# A small helical binder against a collagen-like protein

A leucine, flanked by a glycine and a proline in a surface loop, marked the middle of the chosen site on a collagen-like protein from Bacillales. The starting design was a helical minibinder of 64 residues. All structures and effects on binding described here were computed rather than measured, and they may be mistaken.

Target sequence: MNYYNSHSNRGCNKCNSHTCSCKIKCEVPRVSIGPFRASESAGSTSTTTATCGLCEYGYIYNLTPQTVAIEADVLFDSNGIITPGITHTPGASQITVINPGDYEVTFSVSGTEPNQFGLFINGLPVAGTIYGSGAGTQQNNGQAIISIAANDVLTLRNHSSAAAVGLASVIGGTQANVNASIVIKMLNRNG

Starting binder sequence: SMRYSPEQLRSIARRMEAQDLGYDDLEAHYERLRADARRSGDEDDELAREVLRRIEARMRELAQ

Here is the predicted structure of the unmutated complex.
């Protein structure tokens, strides 16, 4: 399919020839278009598998009670679905990101005190990622798109709060609840 | 205690240069990095010492 010829191709700026041979038979990346698959019938093999190889993501969370001291990192006792390029040992604060890229990172903290939490890379704060909750038991949710280099270590820190922050279990109901979590998703691979 | 690889140390330096960190953030990071290097026996590592010098220089600039 030659998409470039229909909208903005006033000429090729890469060559100065009478017939531009910048062939636009661009191989459109096989972006997974699962919602637009034509059909799947009995006895047919689905080909909806995305092959972008760049799908790095992870869900890292904490269920057990924890007190996070001022300027301490949240410990995460659990891993959900996580790809090989993102590593986390249950019980550790550190999330190691192997492949460089631009990542969407979201976090949620259910603190028992008013608080501020931020994202840190290799112990340095990431600008623009400090989020606050003005009341105890009010959810503190943050999100950012951040550049991450190969083998950088991501942490979530109780940064600039007035006090240590409690993370409790079984709040508001009878089930153990997630009291801190991170979702990280690669948006673009850089390197 | 955290021990940083050479690749991570270079990433720290690049990120410090790309962001406008305040004096207090730089000082806290400096003390943590120095303490980690001391604990891991890396205080004579040339790359770690260079990163520490860059942080210290930036702190000095901000104090003027």
């Amino acid at each position: 399919m030659n998409y470039y010829n229909s909208h903005s191709n006033r000429g090729c700026n890469k060559c100065n020839s009478h017939t531009c041979s910048c062939k636009i038979k661009c191989e459109v990346p096989r972006v997974s278009i699962g919602p637009f698959r034509a059909s799947e019938s009995a006895g047919s093999t689905s080909t909806t598998t995305a092959t972008c190889g760049l799908c790095e993501y992870g869900y890292i969370y904490n269920l057990t009670p924890q007190t996070v001291a001022i300027e301490a990192d949240v410990l995460f006792d659990s891993n959900g679905i996580i790809t090989p390029g993102i590593t986390h040992t249950p019980g550790a604060s550190q999330i190691t990101v192997i492949n460089p890229g631009d990542y969407e990172v979201t976090f949620s903290v259910s603190g028992t005190e008013p608080n501020q939490f931020g994202l840190f890379i290799n112990g340095l704060p990431v600008a623009g990622t400090i989020y606050g909750s003005g009341a105890g038991t009010q959810q503190n949710n943050g999100q950012a798109i951040i550049s991450i280099a190969a083998n950088d270590v991501l942490t979530l820190r109780n940064h600039s709060s007035a006090a240590a922050v409690g993370l409790a279990s079984v709040i508001g109901g009878t089930q153990a609840n997630v009291n801190a979590s991170i979702v990280i998703k690669m948006l673009n691979r850089n390197g | 205690s955290m021990r940083y690889s050479p690749e991570q140390l270079r990433s720290i330096a690049r990120r410090m240069e790309a962001q406008d960190l305040g004096y207090d953030d730089l000082e806290a990071h400096y003390e943590r990095l120095r303490a980690d290097a001391r604990r891991s026996g890396d205080e004579d590592d040339e790359l770690a010492r260079e990163v520490l010098r860059r942080i210290e220089a930036r702190m000095r600039e901000l104090a003027q």

That leucine was the target's L124, in the loop running from N122 to A127. Beside it lay a more polar patch containing N151 and D152. The binder's first helix spanned both regions, with R15 packing against the target's I121 and L124 and forming a salt bridge to D152. A connecting loop and the second helix covered the target's G123 and P125. Each new design was made from the current lead, the best design so far, and compared with it.

## The second helix and its neighbors

The first design combined R to M at position 14 with R to E at position 32, and it ranked far worse. The binder's R14 had only grazed the target's A149, while R32 sat near the target's R157, another positive charge. Reversing that charge might have seemed helpful, but the pair of substitutions left no reliable binding pose. Neither could be blamed individually, and the starting design remained the lead.

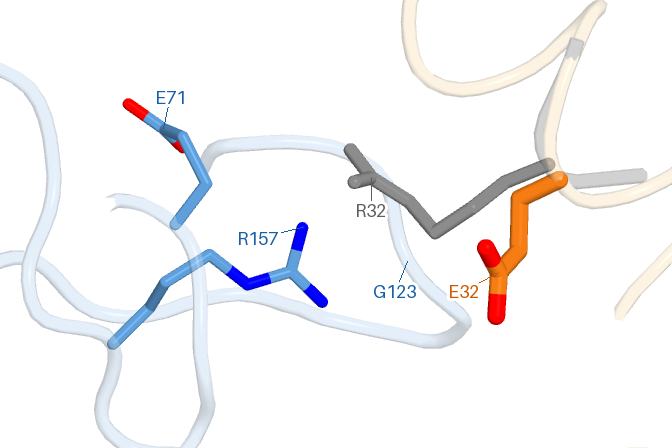
R to E at position 32, laid onto the earlier design's pose near target E71, G123 and R157, with the old side chain gray, the new one orange and target residues blue. The close-ups each come from a single predicted structure, whose polar contacts are dashed; some don't hold up in repeat predictions, and the text doesn't count them.

Next came H to F at position 29 and E to R at position 31, which the calculation favored. The binder's H29 had packed on the target's G123 and L124 and formed a hydrogen bond to the G123 backbone. F29 gave up the bond but kept the packing, while position 31 had no lasting target contact in either form. A nonpolar ring plausibly suited the glycine and leucine better, although its effect was not isolated. Both substitutions were carried forward.

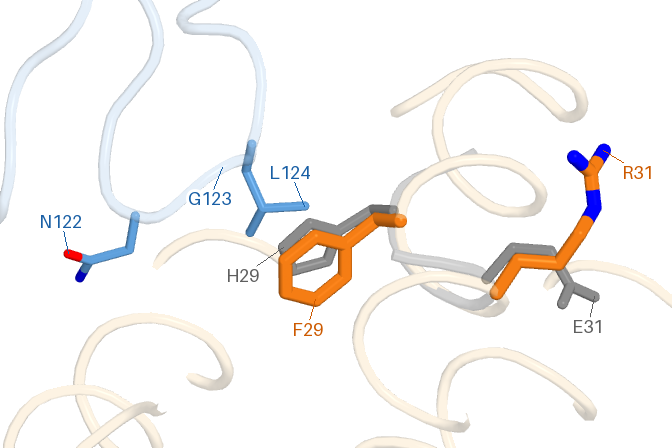
H to F at position 29 and E to R at position 31, with target N122, G123 and L124.

A design with E to R at position 7, L to I at position 21, D to G at position 25 and R to Y at position 32 was strongly disfavored. In the current lead, the binder's E7 hydrogen-bonded to the target's N151, L21 and D25 packed on P125, and R32 now reached the backbone of E71 with a hydrogen bond. With all these changed, no dependable pose emerged. Glycine may have loosened the helix, but the cause could not be singled out.

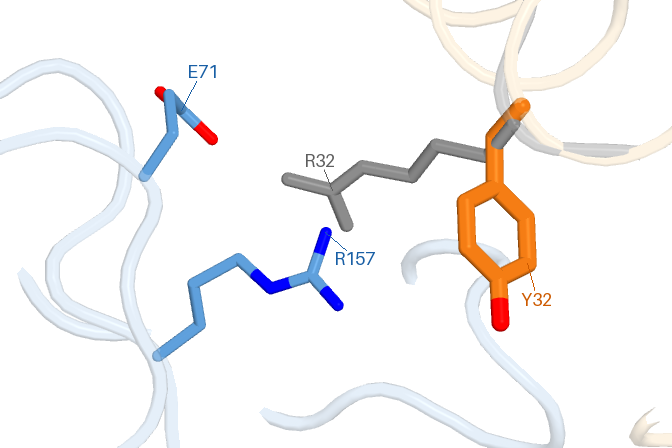
R to Y at position 32, laid onto the earlier design's pose near target E71 and R157.

## The N-terminal loop and the target's proline

Y to D at position 4, made alone, ranked much worse. From the binder's N-terminal loop, Y4 had packed on the target's N122 and hydrogen-bonded to its backbone. The short, charged aspartate held no steady contact. The binder's E7 also lost its packing on A150, and Q8 its bond to the N151 backbone, suggesting that the tyrosine helped seat the start of the first helix.

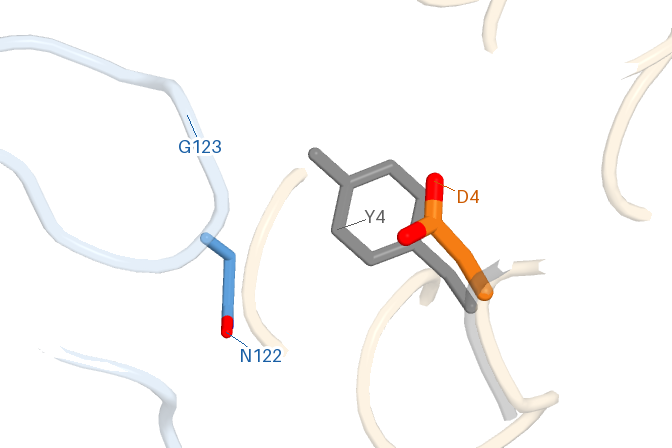
Y to D at position 4, with target N122 and G123.

The calculation also strongly disfavored D to Y at position 25. The binder's D25, in the second helix, had rested against the target's P125. Aromatic rings often pack well on proline, yet this substitution alone left the binder without a reliable pose. The ring may have been too bulky, or the aspartate's charge may have mattered. The lead kept D25.

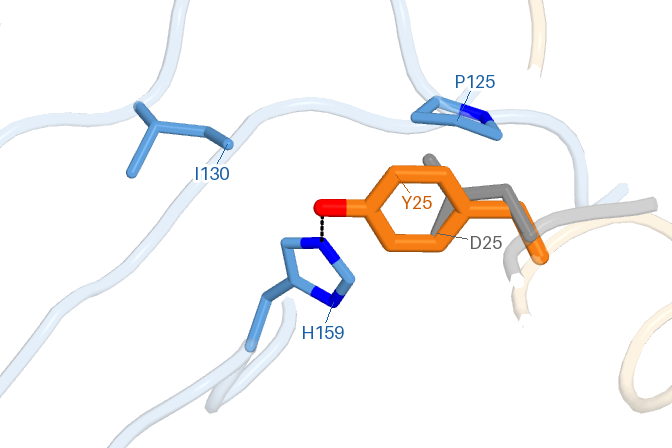
D to Y at position 25, with target P125, I130 and H159.

## The connecting loop and its flanking helices

With D to P at position 20, the design ranked better and became the current lead. The binder's D20, in the loop between the first two helices, had made no steady contact, and P20 only brushed the target's A127. So light a touch hardly explained the gain. Proline restricts the backbone and may have steadied the loop that carried the binder's Q19 and L21 to the target.

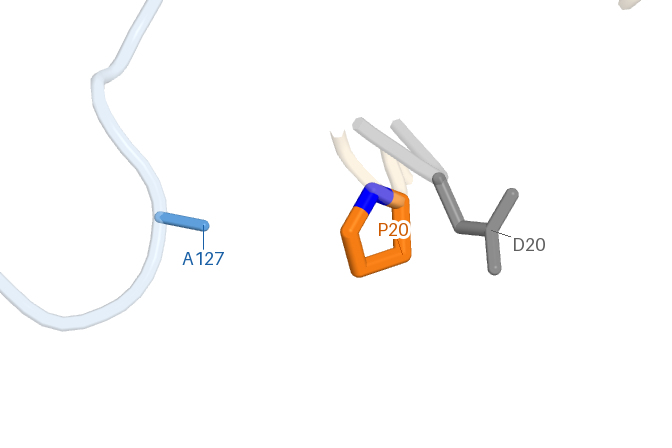
D to P at position 20, with target A127.

Pairing E to K at position 7 with Q to E at position 19 gave a far worse ranking. The binder's Q19 had hydrogen-bonded to the backbone of the target's P125 and A127, whereas E19 scarcely reached that loop. Glutamine's amide can donate hydrogen bonds to backbone carbonyls, which a charged glutamate cannot do. K7, meanwhile, lost the bond to the target's N151. The binder's R15 also left the S147 backbone and its salt bridge with D152 for the backbone of I121, L124 and P125. These new bonds evidently did not compensate, and neither substitution was kept.

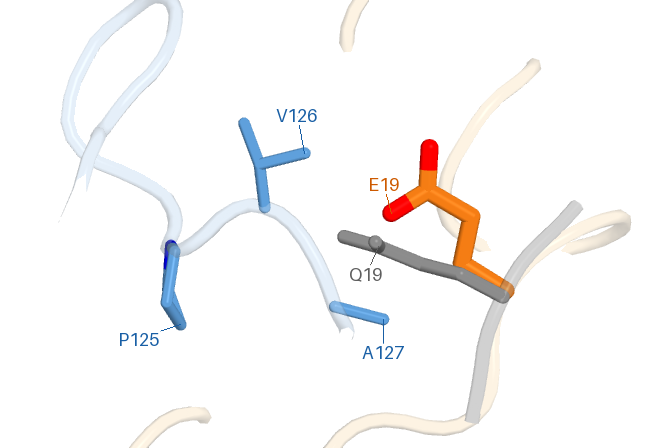
Q to E at position 19, with target P125, V126 and A127.

Y to R at position 4, D to A at position 25, F to W at position 29 and R to E at position 32 were together heavily disfavored. Each replaced a binder residue in contact with the target, including D25, which in the current lead also hydrogen-bonded to the target's H159. No convincing pose remained, so the design could not show whether tryptophan alone would fit at position 29.

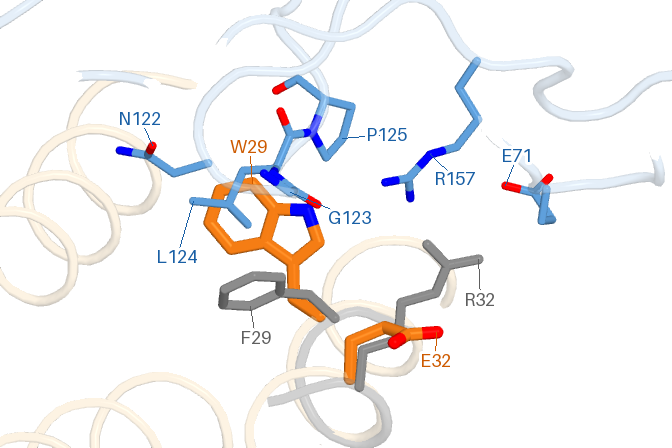
F to W at position 29 and R to E at position 32, laid onto the earlier design's pose near target E71, N122, G123, L124, P125 and R157.

## The first helix and the leucine patch

The next design carried E to D at position 7, L to I at position 21, S to T at position 40 and D to M at position 42, and the calculation favored it. The binder's I21 packed on the target's L124 as well as P125, which may have improved the nonpolar fit. However, the shorter D7 only grazed A150 and N151, Y4 lost its hold on N122, and positions 40 and 42 made no steady contact. The contacts thus explained the gain poorly. All four substitutions entered the lead, including the isoleucine seen earlier in a disfavored combination.

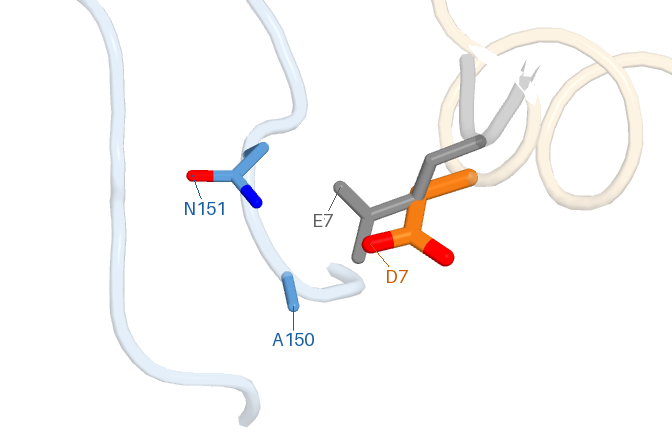
E to D at position 7, with target A150 and N151.

Combining Y to F at position 4, D to F at position 7, Q to A at position 8 and P to S at position 20 ranked much worse. The clearest loss was at the binder's Q8, which had packed on the target's N122 and hydrogen-bonded to the N151 backbone. Alanine could do little more than brush N122. F4 and S20 lost their predecessors' faint contacts, and F7 gained none. The glutamine was a likely contributor, though not a proven one.

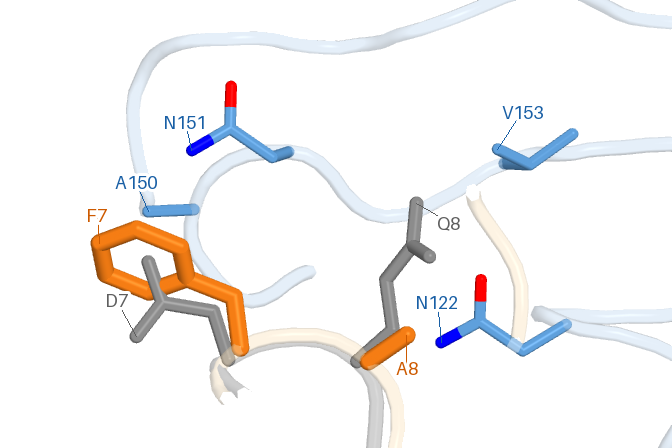
Q to A at position 8 and D to F at position 7, with target N122, A150, N151 and V153.

On its own, F to S at position 29 was strongly disfavored by the calculation. The binder's F29 had covered the target's G123 and L124, whereas the small, polar serine made only glancing contact with L124 and P125. The pose shifted: the binder's M2 moved from V153 to N122, I12 met L124, and Q8 replaced S11 in bonding to D152. The ring therefore seemed to help position the whole binder.

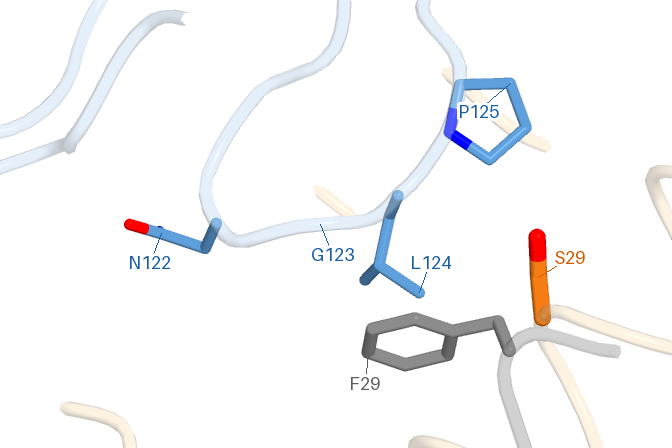
F to S at position 29, with target N122, G123, L124 and P125.

A design with M to I at position 16, R to E at position 39, E to P at position 46 and I to V at position 55 ranked better. The binder's M16 had hardly touched the target's L124, but I16 packed against it. I12 joined it there and P20 settled onto A127, although Q19 lost its packing on V126. The other substituted positions made no steady target contact. Closer nonpolar packing around L124 was a plausible reason, though effects on the binder's fold could not be excluded. This design became the current lead.

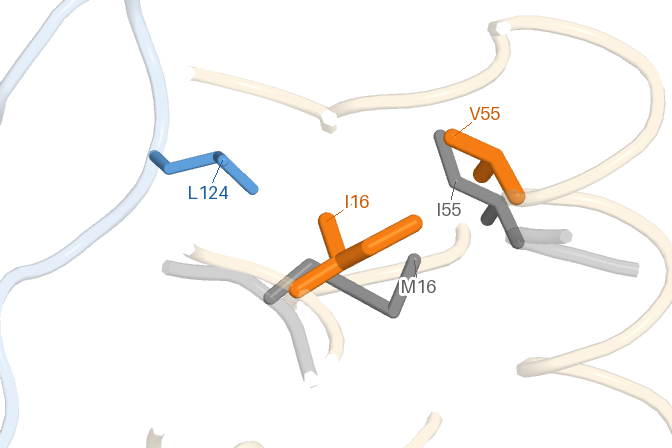
M to I at position 16 and I to V at position 55, with target L124.

Q to E at position 8 ranked far worse. The binder's E8 still packed on the target's N122 but no longer hydrogen-bonded to the N151 backbone, and M2 lost its contact with V153. Because glutamate is nearly the same shape as glutamine, the result pointed to a need for the neutral, hydrogen-donating amide. A negative charge near the target's D152 may have added to the cost.

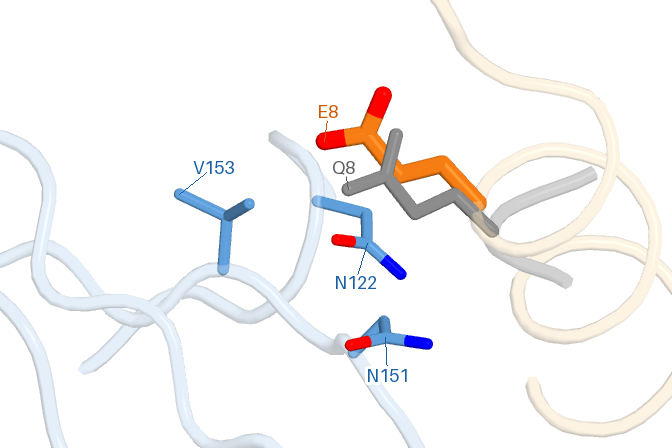
Q to E at position 8, with target N122, N151 and V153.

## Around the target's glycine and proline

The calculation strongly disfavored the combination of D to E at position 7, R to E at position 14, I to L at position 21 and D to P at position 25, which produced no reliable pose. In the current lead, the binder's D7 hydrogen-bonded to the target's N151, R14 grazed A149, I21 packed on P125, and D25 contacted both P125 and H159. E7 and L21 had been tolerated in earlier leads, so suspicion fell on the charge reversal and on the proline, which could have distorted the second helix.

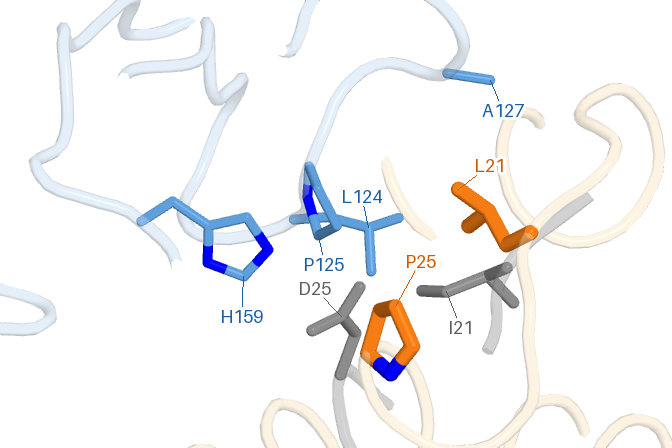
I to L at position 21 and D to P at position 25, with target L124, P125, A127 and H159.

F to I at position 29 gave a much worse ranking. The binder's I29 still packed on the target's G123 and L124, but M2 lost its packing on V153, P20 on A127, and I21 on P125. Nonpolar character was apparently not enough. A flat ring, shared by the original histidine and by phenylalanine, probably lay against the glycine in a way that branched isoleucine and small serine could not.

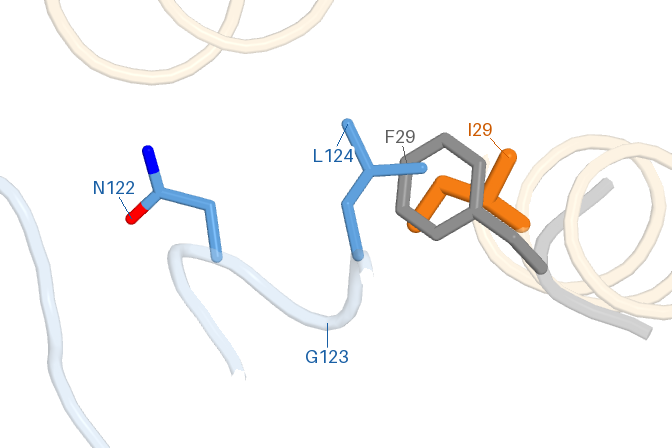
F to I at position 29, with target N122, G123 and L124.

## The whole interface

The best design was the lead that introduced I16. It ranked far better than the start, and its interface was predicted with confidence. It carried D7, I16, P20, I21, F29, R31, E39, T40, M42, P46 and V55 in place of the original binder residues.

Final binder sequence: SMRYSPDQLRSIARRIEAQPIGYDDLEAFYRRLRADARETGMEDDPLAREVLRRVEARMRELAQ

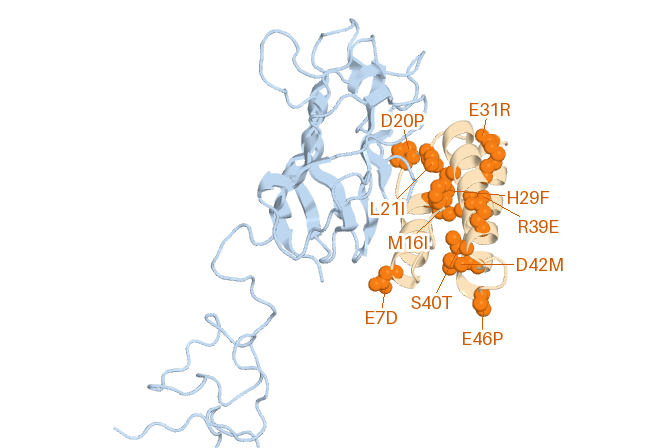
The final complex, with the target pale blue, the binder pale orange and side chains that differ from the start shown as orange spheres.

The predictions favored a nonpolar cover for the target's G123, L124 and P125, made of a flat phenylalanine at binder position 29 and aliphatic residues at 12, 16 and 21, with proline at 20 in the connecting loop. Around it they favored hydrogen-bond donors for the target's backbone, most clearly glutamine at binder position 8 and probably also at 19. The binder's R15 paired with the target's D152 in every lead, but was never substituted. Tyrosine at binder position 4 and aspartate at 25, beside the target's N122 and P125 respectively, also appeared worth keeping.

The substitutions to avoid, by these predictions, were acidic residues at binder positions 4 and 8, and possibly 19, a bulky ring at 25, and a small or branched side chain at 29. Every design that replaced the binder's R32 also ranked far worse, despite the like charge of the target's R157 nearby, but that substitution was never made alone.